# Fitting a minibinder to a PRC-barrel domain

The surface this binder covered, on a PRC-barrel domain-containing protein, ran along a β-strand rich in hydrophobic residues, with a short helix on one side and a proline-containing loop on the other.

The target sequence: MSSFSGEFLKRSVVDINGDLFGHLVDIVIEPRSGEIAEILVEVTSEIDLSKLPWPSEGSVCHVPAQEISQIGARIVLRR

The starting minibinder, 68 residues long: PTEEDRAEFVRLFEALFPGENSIRINASLGMSPEGRALFIRLLELALKMNPGNAELIREVLAEHRKLQ

Modelled complex:
């Protein structure tokens, strides 16, 4: 049921301090341009979702692509 | 990317994800071989249209191509 692709696609997302924010669970692509508009992140239980500046649905936060500083082995947020 | 590439991307996106704004990273696991081929084509077009920051899409593509 759970899959290999779900595991490799759950790349770690860290804040500017290198502290774990969550894991990547989906991406939102703008249907007309094909650009990445948002990433969807399953936020670590250590974080209070009500204090995030971005909307959340359950434990999944919708992080605007503008907040991404680097994409590599980990996704690094600007804050 | 050509004008035709963009038009194909829009058509495939609506066909695979009608009314949706997201690529479902895990969606390929339940797809038929035909659906997976169309999804791979969609991601190839997305990558071509957005080469600068498409590293995540490239990795998704690589994994989906292995599953074919």
């Amino acid at each position: 049921m759970s899959s290999f692709s779900g595991e490799f696609l759950k790349r770690s997302v860290v804040d500017i301090n290198g502290d774990l924010f969550g894991h990547l669970v989906d991406i939102v692509i703008e249907p007309r341009s094909g650009e990445i508009a948002e990433i969807l992140v399953e936020v670590t239980s250590e974080i209070d979702l009500s204090k995030l500046p971005w909307p959340s649905e359950g434990s999944v936060c919708h992080v605007p692509a503008q907040e991404i500083s680097q994409i590599g082995a980990r996704i690094v947020l600007r804050r | 990317p050509t004008e035709e590439d963009r038009a194909e991307f829009v058509r495939l996106f609506e066909a695979l994800f009608p009314g949706e704004n997201s690529i479902r990273i895990n969606a390929s696991l339940g797809m038929s071989p035909e659906g997976r081929a169309l999804f791979i084509r969609l991601l190839e077009l997305a990558l071509k249209m957005n080469p600068g920051n498409a590293e995540l899409i490239r990795e998704v593509l690589a994994e989906h191509r292995k599953l074919q």

The binder laid a long loop against the target strand around Asp26, Ile27 and Ile29. Its first two helices met the target loop from Pro31 to Gly34, and its third reached target Phe8 and Arg11. All structures and outcomes here came from computer prediction, with nothing measured at the bench. Each round made one or two swaps in the parent, the best design up to that point.

## Round 1: K66R

With K66R, near the end of the binder's third helix, the design ranked better. Neither lysine nor arginine kept a consistent contact with the target, so the contacts did not explain the gain. Arg66 was carried forward.

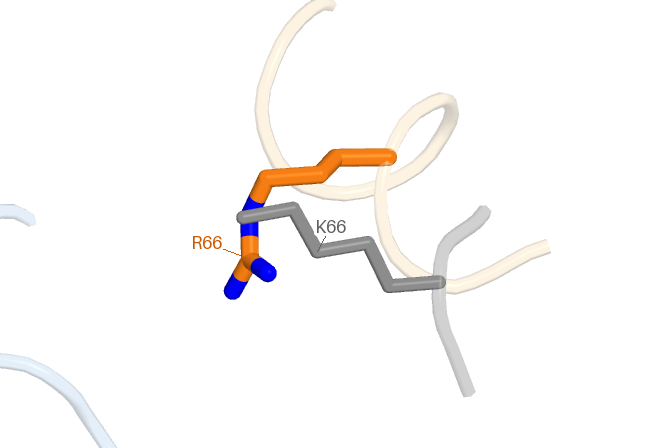
K66R, with the old side chain in gray and the new in orange; target residues, blue in the close-ups, were too distant to draw here. In every panel, a dashed line is a polar contact in that particular model; some don't hold up in repeat predictions, and the text doesn't count them.

## Round 2: M49K

M49K, in the second helix, reduced predicted binding. The binder's Met49 had rested against target Ser33, whereas the lysine variant could not be placed reliably on the target. A positive charge near target Arg32 may have been unwelcome, but that remained a guess. The parent kept methionine.

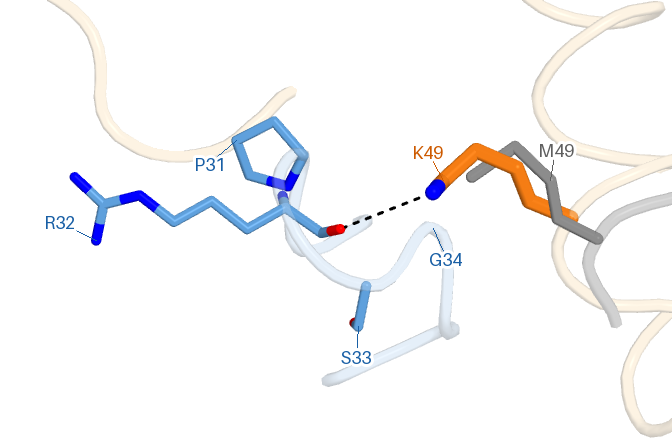
M49K beside target Pro31, Arg32, Ser33 and Gly34.

## Round 3: I25P and V60A

Pairing I25P in the long loop with V60A in the third helix made the modelled interaction much stronger. Binder Ile25 had touched target Leu9 and Ile27; proline lay against Ile27 and Ile29. Binder Ala60 settled onto target Phe8, which valine had only grazed.

Nearby, binder Ile23 reached target Pro31, and binder Asn26 and Ala27 gained hydrogen bonds to target Val25 and Asp26, respectively. Proline may have held the loop in a suitable shape while alanine let the helix approach, though their contributions could not be separated. Both swaps were kept.

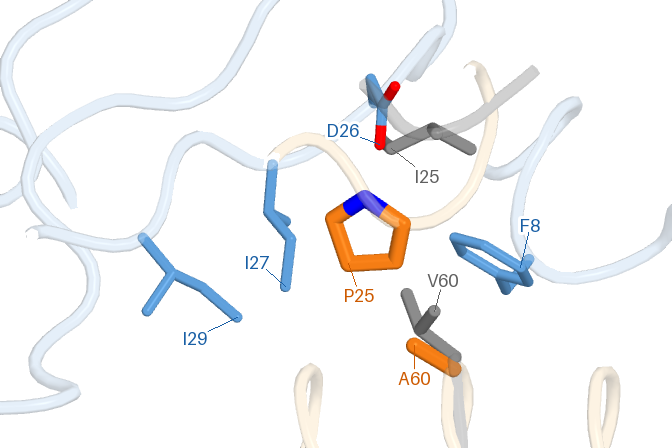
I25P and V60A with target Phe8, Asp26, Ile27 and Ile29, the old binder overlaid on the new pose.

## Round 4: L29F and I57E

L29F in the long loop and I57E in the third helix together ranked far worse. Binder Phe29 reached target Ser5, where leucine had lacked a regular partner. Binder Ile57 had leaned on target Ile36, and glutamate lay against both Ile29 and Ile36. Burying a charge among isoleucines was a plausible cost, although the phenylalanine could have contributed. Neither swap was kept.

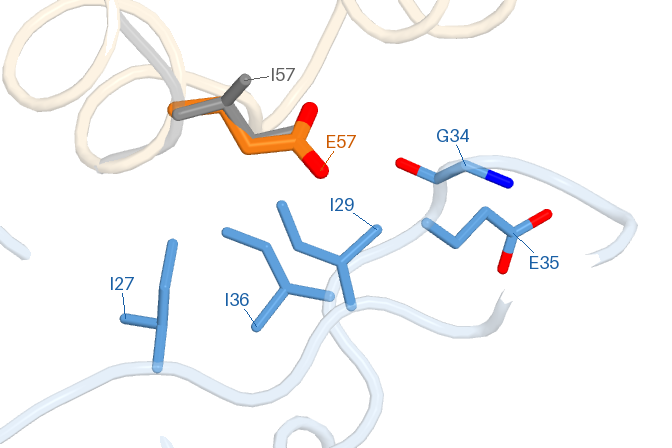
I57E among target Ile27, Ile29 and Ile36.

## Round 5: F13A

The modelled interface improved with F13A, in the first helix. Alanine still touched target Pro31, as phenylalanine had, and binder Val10 now met target Arg32. Removing the bulky ring perhaps let the helix sit more comfortably on that loop. Ala13 joined the parent.

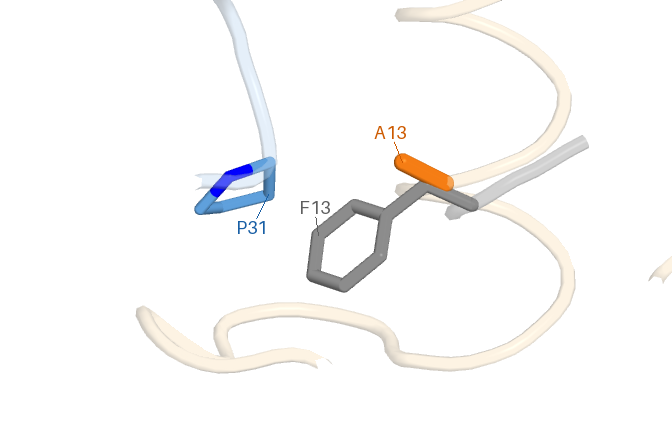
F13A next to target Pro31.

## Round 6: M49H

M49H left predicted binding essentially unchanged. Methionine's contact with target Ser33 gave way to a light brush along Ser33 to Glu35. Among other shifts, binder Asn50 traded a hydrogen bond to the target backbone at Ser33 for one at Ile36. Gains and losses apparently balanced, and the parent stood.

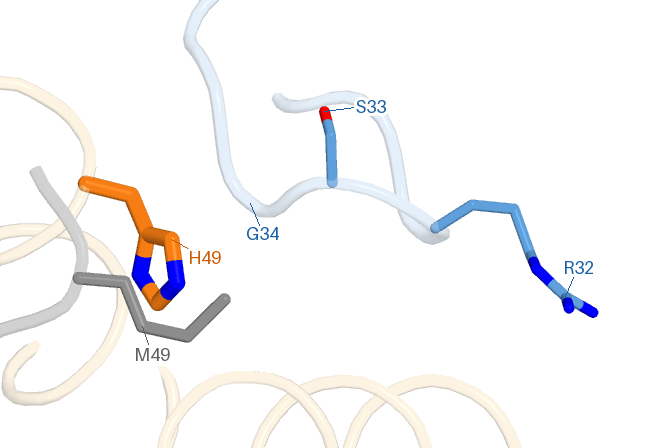
M49H near target Arg32, Ser33 and Gly34.

## Round 7: R24N

The loop swap R24N was predicted to be harmless. Arginine had lain against target Leu40, while asparagine hydrogen-bonded to the backbone of target Ile27. That looked like an even exchange, and the binder retained Arg24.

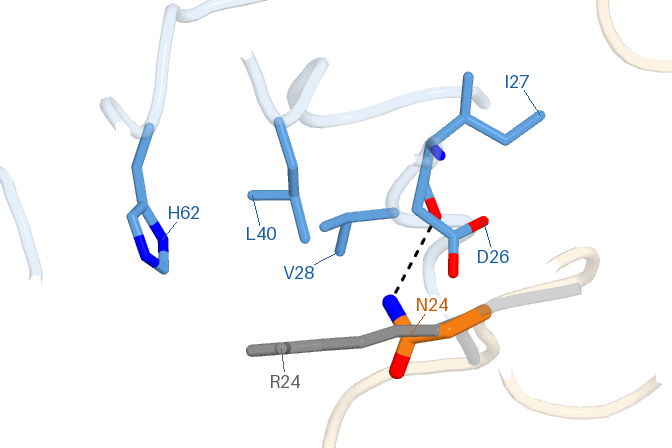
R24N with target Asp26, Ile27, Val28, Leu40 and His62.

## Round 8: N21T

N21T, earlier in the same loop, ranked level with the parent. Both side chains only skimmed target Ile29 and Pro31, so there was probably little to gain or lose. Threonine was not adopted.

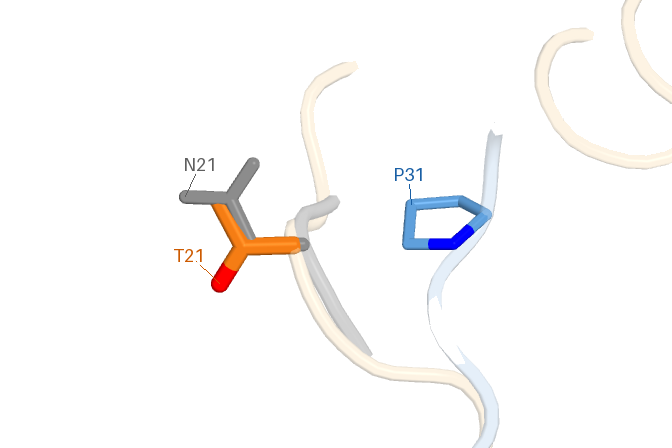
N21T beside target Pro31.

## Round 9: N21G and N26E

Combining N21G and N26E left the modelled interaction about as strong as before. Binder position 21 remained marginal. Binder Glu26 lost asparagine's hydrogen bond to the backbone of target Val25, but preserved the main-chain bond to target Asp26 and reached target Phe8 and Leu9. That reach may have compensated, even as binder Ala60 left Phe8. The parent stayed.

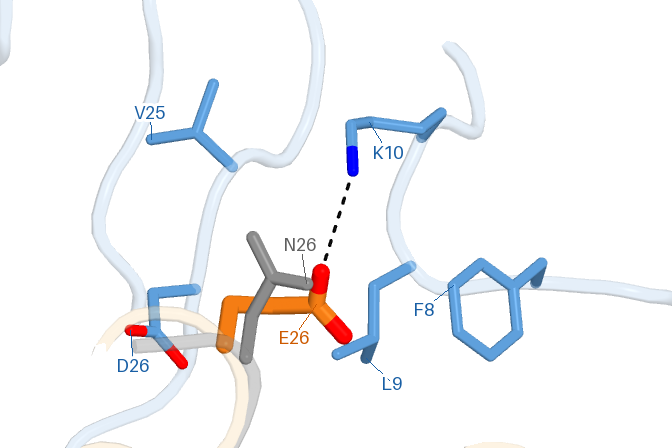
N26E amid target Phe8, Leu9, Val25 and Asp26.

## Round 10: I57L

After I57L, predicted binding was about the same. Leucine maintained the contact with target Ile36 and added Ile29. Glutamate had touched those same residues in round 4, suggesting that chemistry mattered more here than simply making contact. The binder kept Ile57.

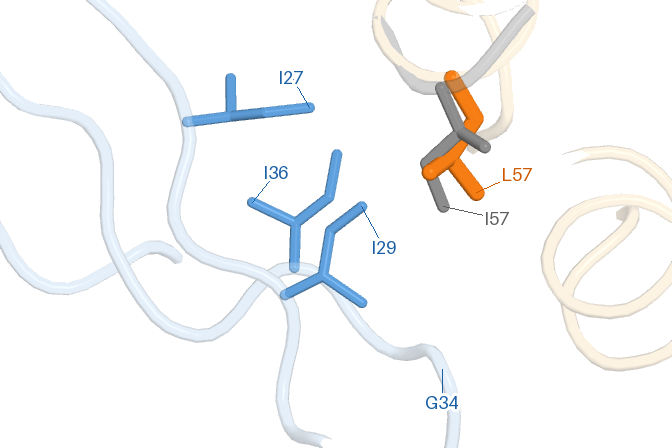
I57L facing target Ile27, Ile29, Gly34 and Ile36.

## Round 11: A27L

A27L made no real difference to the ranking. Both residues hydrogen-bonded to target Asp26 through the binder's backbone, which probably explained why side-chain size mattered little. Alanine remained.

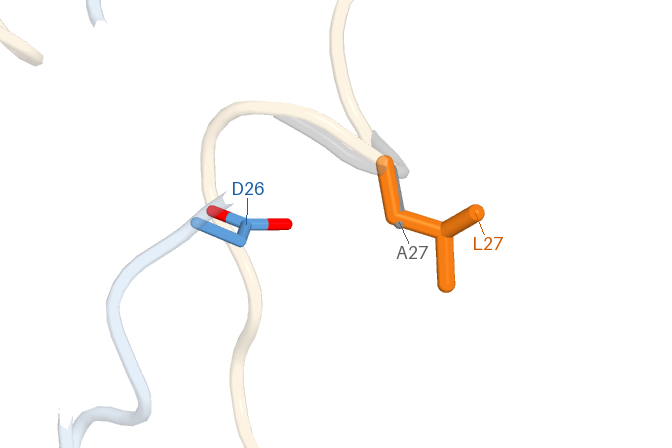
A27L alongside target Asp26.

## Round 12: F9E

The modelled interface deteriorated sharply with F9E, in the first helix. Binder Phe9 had spanned target Pro31, Arg32 and Gly34; glutamate touched only Pro31. This loop seemed to prefer a broad nonpolar face to a negative charge, despite its arginine. The swap was dropped.

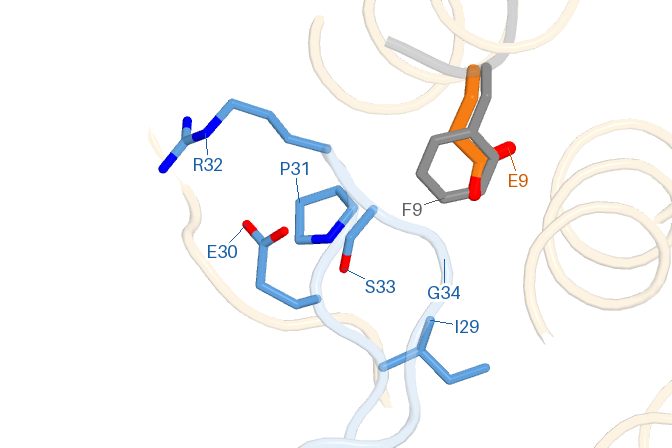
F9E against the target stretch from Ile29 to Gly34.

## Round 13: R66K

Restoring lysine with R66K was predicted to be neutral. In this parent, binder Arg66 hydrogen-bonded to target Ser5, whereas lysine merely brushed target Phe4. Arginine stayed, but its earlier advantage had apparently depended on the surrounding design.

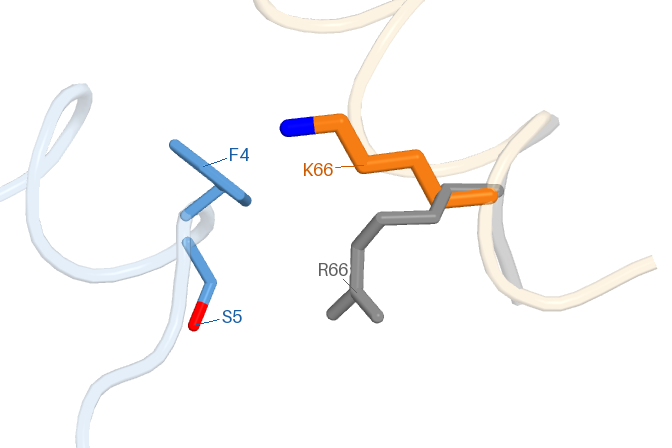
R66K near target Phe4 and Ser5.

## Round 14: N26S

N26S made the modelled interaction much weaker. Serine hydrogen-bonded to target Asp26, but asparagine's bond to the backbone of target Val25 disappeared, as did the main-chain bonds from binder positions 26 and 27 to Asp26. The shorter side chain probably unsettled this network, and new contacts elsewhere with target Phe4 did not make up for it. The binder kept Asn26.

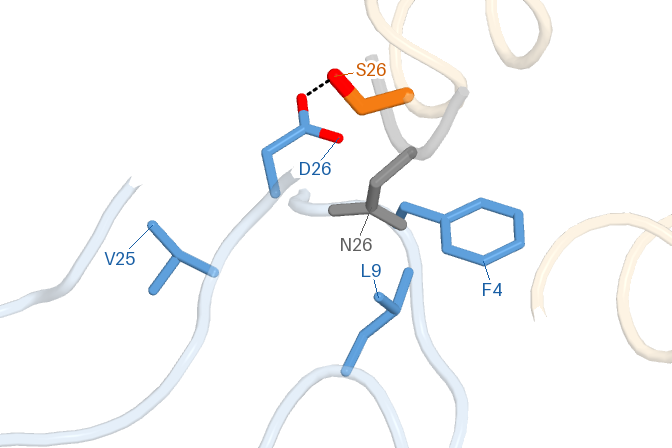
N26S with target Phe4, Leu9, Val25 and Asp26.

## Round 15: N26P and L67A

Together, N26P and L67A were predicted to be very harmful, and no dependable bound arrangement emerged. Binder Leu67 had made no lasting target contact, while binder Asn26 had bonded to target Val25 and Asp26. Proline lacks both a side-chain amide and a backbone NH, making it the likelier cause, though it was not tested alone. Both swaps were discarded.

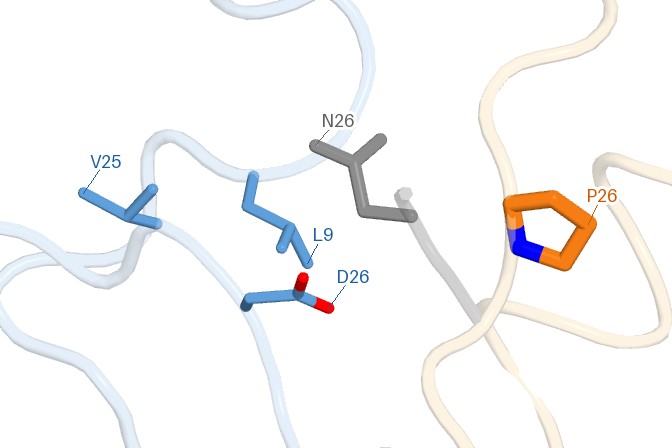
N26P by target Leu9, Val25 and Asp26.

## Round 16: N53F and E59D

N53F, just before the third helix, and E59D, within it, improved predicted binding. Binder Asn53 had hardly reached target Ile36 and Ile71; phenylalanine nestled among Ile36, Ala65, Ile68 and Ile71. Binder Asp59 preserved glutamate's contact with target Phe8 and salt bridge to target Arg11. Covering the hydrophobic patch seemed the more likely source of the gain, but neither swap was isolated. Both entered the parent.

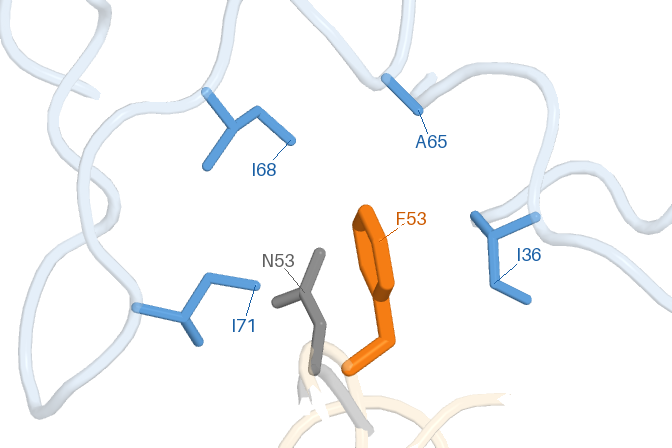
N53F with target Ile36, Ala65, Ile68 and Ile71, the old binder overlaid on the new pose.

## Round 17: E55M and L56F

With E55M and L56F, neighbours in the third helix, the design ranked far worse. Binder Leu56 had fitted among target Arg11, Leu24, Ile27, Ile71 and Ile75; phenylalanine instead lay along Val25 to Ile27. Binder Met55 lost glutamate's contact with target Ile71, and the long loop's contacts shifted too. The ring may have been too large for leucine's pocket, although methionine could have shared the blame. The parent was retained.

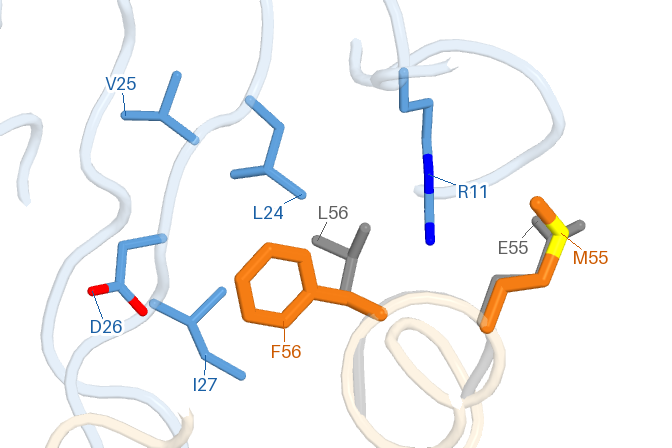
E55M and L56F with target Arg11 and Leu24 to Ile27, the old binder overlaid on the new pose.

## The resulting design

The best design came from round 16 and carried F13A, I25P, N53F, E59D, V60A and K66R. It ranked far better than the start, with a confidently predicted interface.

Its sequence: PTEEDRAEFVRLAEALFPGENSIRPNASLGMSPEGRALFIRLLELALKMNPGFAELIRDALAEHRRLQ

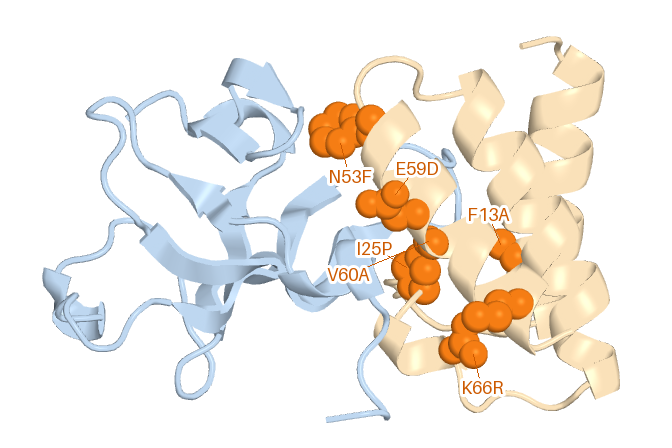
The whole final complex, with the target in pale blue, the binder in pale orange and side chains that differ from the start as orange spheres.

## What this target wanted from a binder

Along the target strand, the predictions favored a binder loop combining nonpolar contacts with hydrogen bonds: Ile23 and Pro25 against target Ile29 and Ile27, then Asn26 and the backbone of Ala27 bonding to target Val25 and Asp26. Over target Pro31, they favored the binder's aromatic Phe9 beside a small Ala13, with binder Asn50 bonding to the target backbone farther along.

Around the target's Ile36 and Ile71, the preferred binder offered hydrophobic side chains: Phe53, Leu56, and isoleucine or leucine at 57. An acidic residue at binder position 59 paired with target Arg11, and a small Ala60 met target Phe8. Binder positions 21, 24 and 27 tolerated the alternatives tried.

The predictions argued against glutamate at binder position 9, lysine at 49 and serine at 26. Paired swaps also cast suspicion on proline at 26, a charge at 57 and an aromatic ring at 56. Overall, they favored covering the target's nonpolar patches with side chains of fitting size while preserving the hydrogen bonds along its strand.